# Side-chain replacements in a nanobody against ribosomal protein L7Ae

An exposed phenylalanine on a helix marked the nanobody's site on ribosomal protein L7Ae from Peptococcus. All structures and binding changes described here were computational predictions, not experimental observations.

Target sequence: MLTNNDSDQKLLTLLGFAQRAKKVISGDANVRAFLKKRQVKLLILADDISNEAKERWQRKANEHQVPTIIAADKKRLGLSIGQSPRAIIGLLDDSFAKAIKECRMDTMKK

Starting nanobody: QVQLQESGGGLVQAGGSLRLSCAASGRIFSTSSFGWFRQAPGKEREFVAAIFWSIDFTYDADSVKGRFAISRDNAKNTVYLQMNSLKPEDTAVYYCAAMGFVYRGGEEQFVFYWGQGTQVTVSS

The predicted pose of the binder on its target:
Amino acid sequence: MLTNNDSDQKLLTLLGFAQRAKKVISGDANVRAFLKKRQVKLLILADDISNEAKERWQRKANEHQVPTIIAADKKRLGLSIGQSPRAIIGLLDDSFAKAIKECRMDTMKK
Amino acid sequence: QVQLQESGGGLVQAGGSLRLSCAASGRIFSTSSFGWFRQAPGKEREFVAAIFWSIDFTYDADSVKGRFAISRDNAKNTVYLQMNSLKPEDTAVYYCAAMGFVYRGGEEQFVFYWGQGTQVTVSS
């Protein structure tokens, strides 16, 4: 029985490993700074932020040619990286970014 | 709680193969995902591979893709890292890690454990 919760669990687990590999940044100011440094490979937005915030971040990411994913919620994103709730997480590594994108493509089944 | 014990490290010639084992103890093995990390002297810890608890999804870092394969044997509570075509740059201490989300008392919790590490040395 695969559900959206199982799908997010894969993504959240990969974030946990990425954090421990020092390949994650979080928080509005940090993400903006690392986007300017061209170090962000994937942006993850919590699903429980406003549509206006989602659109603003998607636009900002597009300006830097960085793909975005909307997944989980602020609480679960924060938990996966050992932090308080996080609206936004940046991946600094192409391999983790690819794996997370691939696990999202697989969530369409069942 | 989960305790992790790595084994199978050692000295091997370049081009050779080695299989690492990570024996997990504790009641949450079937709900944990597992990964291998490595750290060479003077370098930062590097992700190697991960395997998820309930499905056959695995992920390998680009530097080892095609050469390393992670697997698990749920009956033995053990995770393996098969390392083939070894190169001197694979020399490192290899760490097993377990993590996942579980529910306890109606709350979702993040659990995370590291092993003690096993040395792999690849000679040229």

Numbering ran sequentially along each chain, not by an antibody scheme. Initially, binder Phe37, Phe47, Ala50 and Met99 surrounded that phenylalanine, target Phe17. The binder's CDR2 loop reached target Lys10, while CDR3 extended toward Arg76, Leu79 and Ser80.

## 1. Phenylalanine 101 to leucine

Changing phenylalanine 101 to leucine in CDR3 was a predicted regression from the starting design. The ring had rested against target Leu12, Leu79 and Ser80, whereas leucine only grazed Gln9 and Arg76. Binder Met99 and Phe110 took up some of the vacated surface, apparently without compensating for the ring.

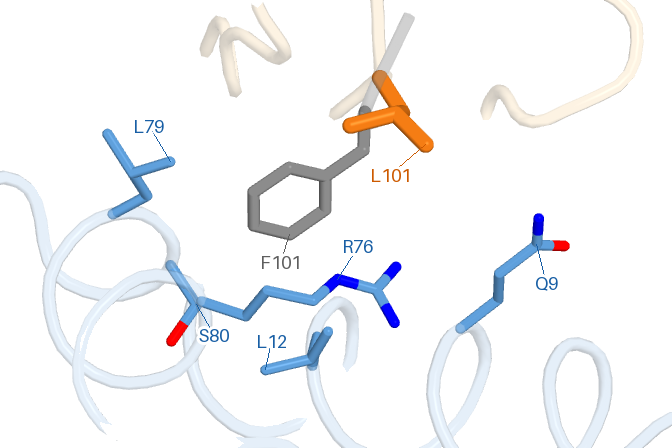
Phenylalanine 101 (gray) to leucine (orange), with target Gln9, Leu12, Arg76, Leu79 and Ser80 in blue. Here and below, any dashes link polar atoms that lie close in one sampled model; the text follows the consensus of the predictions, so the two can differ.

## 2. Alanine 50 to tryptophan, alanine 97 to tyrosine

Together, alanine 50 to tryptophan and alanine 97 to tyrosine seemed to hurt predicted binding severely. Both alanines had bordered target Phe17, Ala97 only marginally, and the variant could not be placed reliably. The larger rings probably left Phe17 too little room, although neither was tested alone.

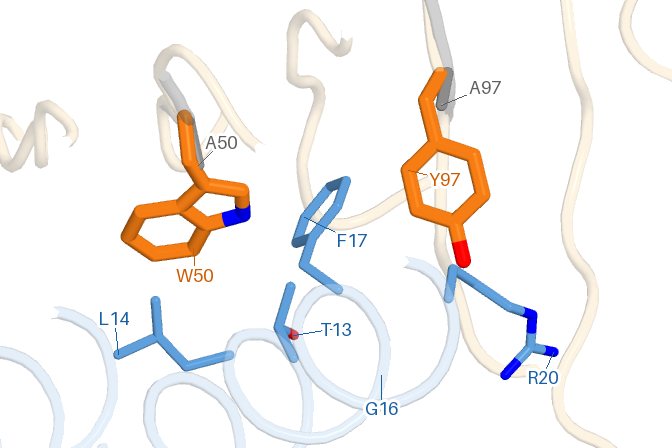
Alanine 50 to tryptophan and alanine 97 to tyrosine, laid onto the earlier pose around target Phe17.

## 3. Tryptophan 53 to arginine

With tryptophan 53 changed to arginine in CDR2, the binder was predicted to perform like the running best. Tryptophan had only brushed target Asp6 and Gln9, and arginine found no lasting partner, so little direct contact was at stake.

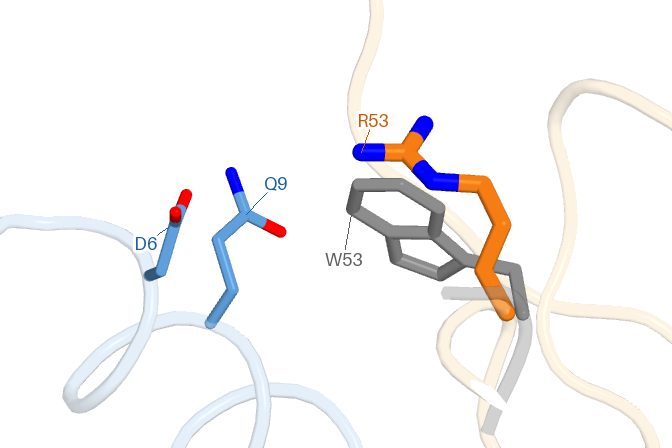
Tryptophan 53 to arginine, with target Asp6 and Gln9.

## 4. Glycine 35 to arginine

Judged against the running best, glycine 35 to arginine in CDR1 greatly diminished computed binding. Glycine had lain at the edge of target Phe17. Arginine formed salt bridges with target Glu102 and Asp106, but in a different pose, suggesting that the original arrangement could not accommodate it.

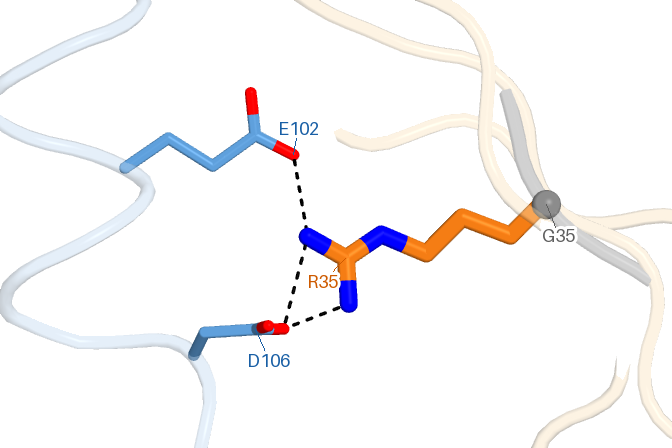
Glycine 35 to arginine near target Glu102 and Asp106, with the old binder laid onto the new pose.

## 5. Glutamate 108 to tryptophan, phenylalanine 112 to arginine

Taking on glutamate 108 to tryptophan and phenylalanine 112 to arginine brought essentially no change in expected binding. Tryptophan traded a salt bridge with target Arg76 for packing against Gln9 and Arg76, while position 112 lost its contact with target Arg20. The pose shifted, and gains may have balanced losses.

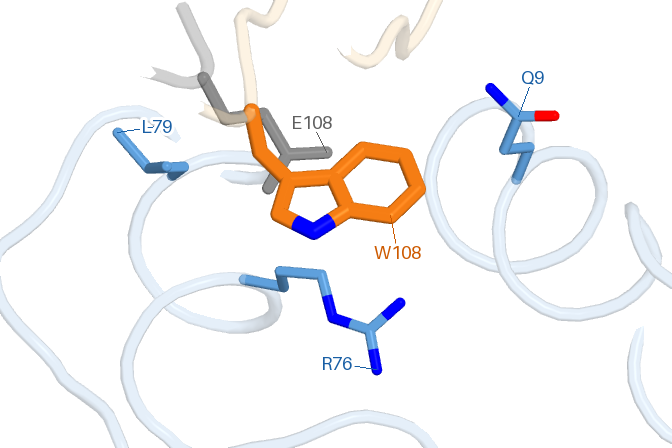
Glutamate 108 to tryptophan, with target Gln9, Arg76 and Leu79.

## 6. Methionine 99 to arginine

After methionine 99 was changed to arginine in CDR3, the modelled complex was less stable. Arginine still met target Thr13 and Gly16 and added a hydrogen bond to the Ser80 backbone, but it gave up Phe17. Binder Phe101 also left target Leu12. The lost nonpolar contact probably outweighed the new bond.

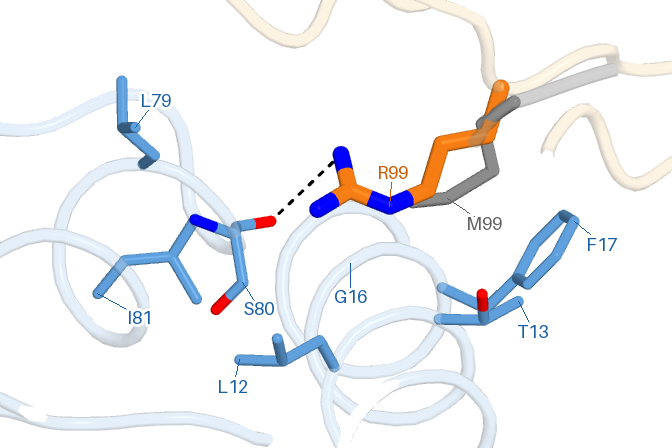
Methionine 99 to arginine, with target Thr13, Gly16, Phe17 and Ser80.

## 7. Phenylalanine 101 to valine, glutamate 108 to arginine

Combining phenylalanine 101 to valine with glutamate 108 to arginine gave a predicted regression. Valine relinquished target Leu12, Leu79 and Ser80, and the charge reversal removed the salt bridge to Arg76. Either loss could have mattered, despite a new bridge between binder Glu107 and target Lys75.

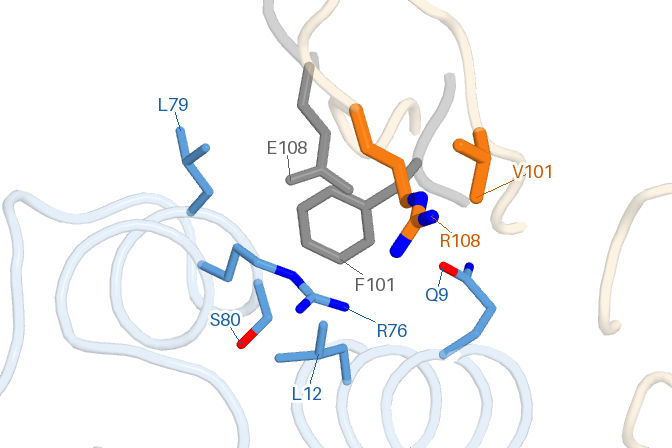
Phenylalanine 101 to valine and glutamate 108 to arginine, with target Leu12, Arg76 and Leu79.

## 8. Alanine 97 to glycine, phenylalanine 112 to histidine

Alanine 97 to glycine with phenylalanine 112 to histidine appeared to harm computed binding. Position 97 stayed marginal to target Phe17, while histidine only skimmed Arg20 and Ser80. Weaker packing against Arg20 was a plausible cause, although binder Met99 gained contact there and glycine might also have loosened the backbone.

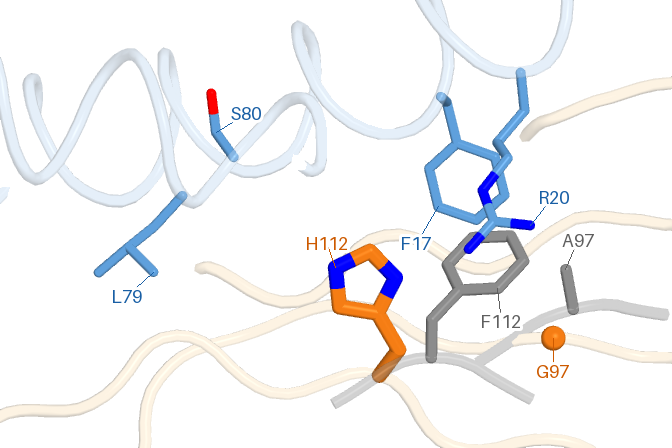
Phenylalanine 112 to histidine and alanine 97 to glycine, with target Phe17, Arg20 and Ser80.

## 9. Phenylalanine 110 to leucine, phenylalanine 112 to histidine

The variant carrying phenylalanine 110 to leucine and phenylalanine 112 to histidine was predicted to underperform the running best. In a shifted pose, leucine retained target Leu79 and Ser80, and histidine kept Arg20 while adding a hydrogen bond to it. These contacts did not explain the decline.

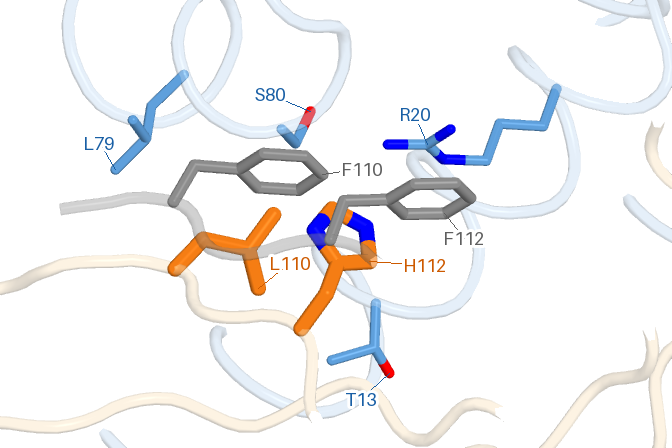
Phenylalanine 110 to leucine and phenylalanine 112 to histidine, with target Arg20, Leu79 and Ser80.

## 10. Tyrosine 59 to aspartate, phenylalanine 112 to tryptophan

Against the running best, still the starting design, tyrosine 59 to aspartate with phenylalanine 112 to tryptophan left predicted binding about the same. Aspartate lost tyrosine's hydrogen bonds to the target backbone at Ser95 and Phe96 and approached the like-charged Asp93. Tryptophan spread from target Arg20 onto Gly16 and Phe17, possibly offsetting that cost.

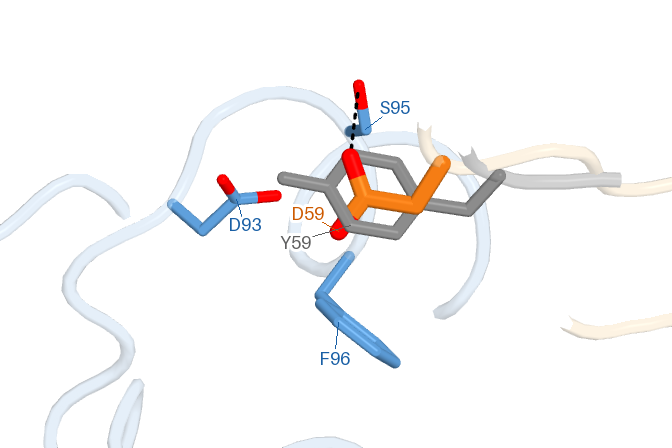
Tyrosine 59 to aspartate near target Asp93, Ser95 and Phe96, with the old binder laid onto the new pose.

## 11. Tryptophan 53 to serine

Changing tryptophan 53 to serine improved expected binding, and this variant became the running best. Serine made no persistent contact in place of the faint ones with target Asp6 and Gln9. Instead the pose shifted, moving binder Phe52 off target Lys10 and onto Phe17 and Phe96. Since arginine had been neutral here, a small side chain may have allowed the binder to settle differently.

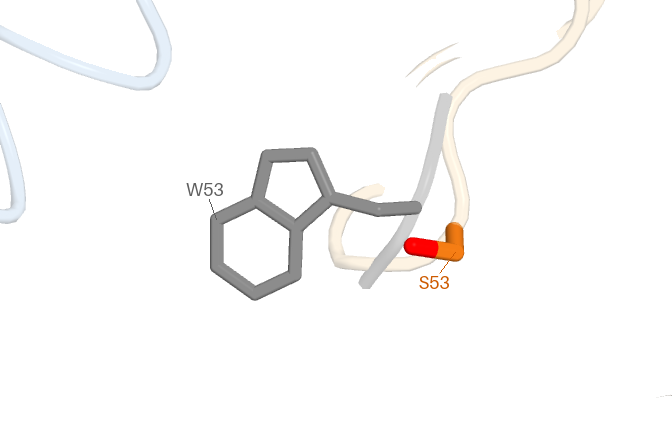
Tryptophan 53 to serine, with the old binder laid onto the new pose and no target residue near enough to draw.

## 12. Serine 33 to aspartate, phenylalanine 101 to asparagine

When the new running best acquired serine 33 to aspartate and phenylalanine 101 to asparagine, the modelled complex became less stable. Aspartate turned a glancing contact with target Thr13 into a hydrogen bond, but asparagine scarcely reached Gln9, where the ring had rested. The pose also shifted, separating binder Phe52 from target Phe17. Neither replacement could be blamed alone.

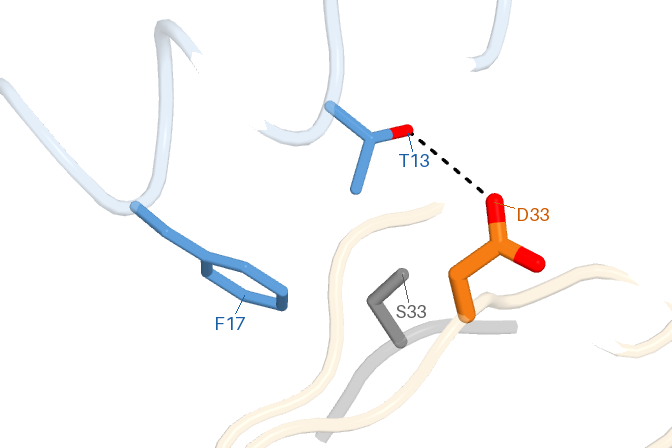
Serine 33 to aspartate, with target Thr13 and Phe17.

## 13. Glycine 35 to phenylalanine

Glycine 35 to phenylalanine was a large predicted regression, and no dependable pose emerged. Given the similar penalty for arginine, the space beside target Phe17 seemed too tight for a bulky side chain, whether charged or aromatic.

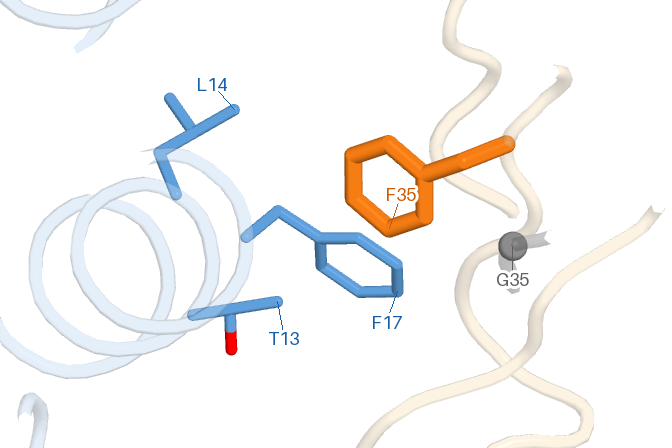
Glycine 35 to phenylalanine, with target Thr13, Leu14 and Phe17.

## 14. Serine 54 to aspartate, methionine 99 to proline

Serine 54 to aspartate with methionine 99 to proline seemed to help predicted binding, and both were carried forward. Aspartate converted simple contact with target Lys10 into a salt bridge. Proline released target Gly16 but kept Thr13 and, unlike arginine, Phe17. Binder Phe29, Phe47 and Glu108 also gained contact with target Leu2, Phe17 and Arg76, respectively. Charge pairing, a stiffer CDR3 or both could have contributed.

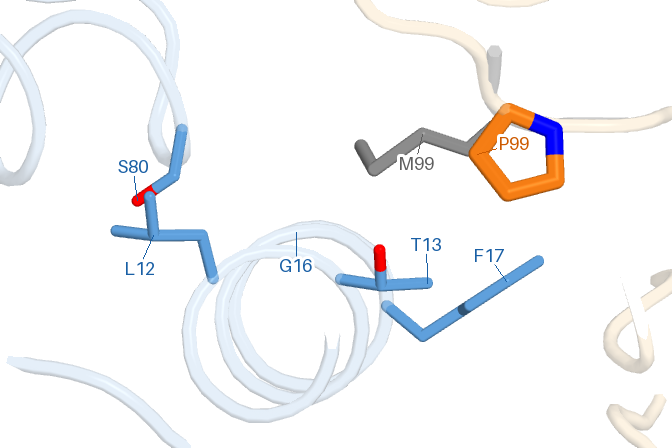
Methionine 99 to proline, with target Thr13, Gly16 and Phe17.

## 15. Phenylalanine 29 to threonine, aspartate 54 to glutamate

With phenylalanine 29 to threonine and aspartate 54 to glutamate, the binder was predicted to match the running best, and neither was retained. Threonine lost target Leu2, while glutamate preserved the bridge to Lys10. This suggested that Leu2 contributed little and that either acid could serve.

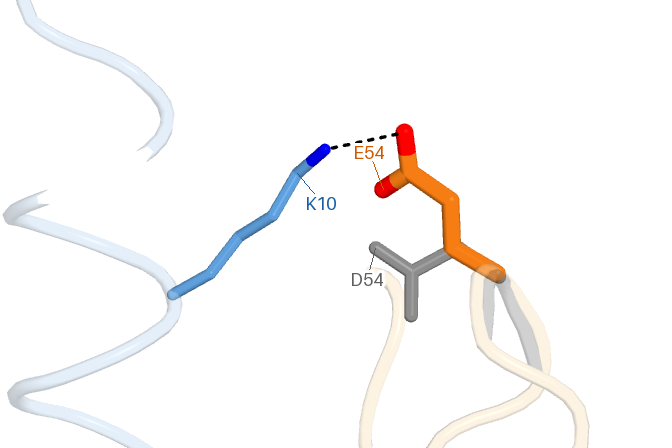
Aspartate 54 to glutamate, with target Lys10.

## 16. Phenylalanine 52 to leucine

Judged against the running best, phenylalanine 52 to leucine conferred no appreciable change in computed binding and was not kept. Leucine covered the same target residues, Thr13, Leu14 and Phe17, although binder Phe37 parted from Phe17. Nonpolar bulk apparently sufficed without a ring.

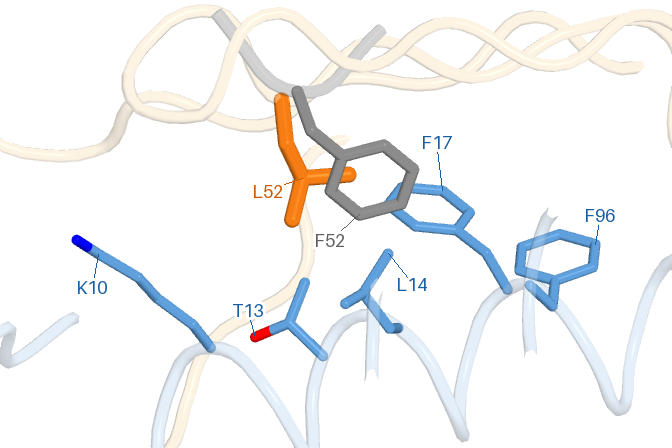
Phenylalanine 52 to leucine, with target Thr13, Leu14 and Phe17.

## The resulting design and the target's preferences

The overall best was variant 14, carrying tryptophan 53 to serine, serine 54 to aspartate and methionine 99 to proline. It was predicted to bind far better than the start, with a confidently modelled interface.

Final nanobody: QVQLQESGGGLVQAGGSLRLSCAASGRIFSTSSFGWFRQAPGKEREFVAAIFSDIDFTYDADSVKGRFAISRDNAKNTVYLQMNSLKPEDTAVYYCAAPGFVYRGGEEQFVFYWGQGTQVTVSS

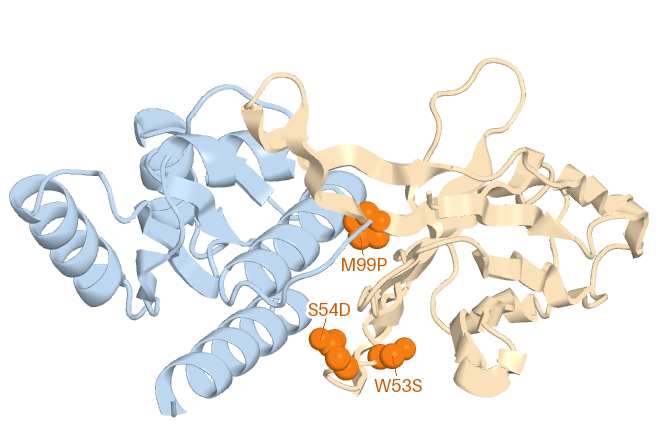
The final complex, with the target pale blue, the binder pale orange and the replaced side chains as orange spheres.

The predictions favored a nonpolar enclosure for target Phe17, built from binder Phe37, Phe47, phenylalanine or leucine at 52, and proline or methionine at 99. Small residues at 35, and probably at 50 and 97, appeared to leave it room. In CDR3, the preferred design kept aromatic rings at 101, 110 and 112, facing target Leu12, Leu79 and Arg20, respectively, although only position 101 was tested alone.

At the rim, the predictions favored serine at 53 and, alongside Pro99, an acid at 54 opposite target Lys10. Binder Asp62, Glu107 and Glu108 likewise paired with target Lys23, Lys75 and Arg76. They disfavored crowding the floor of the Phe17 pocket, placing arginine at 99 and shrinking Phe101, even when the variant gained a hydrogen bond or salt bridge.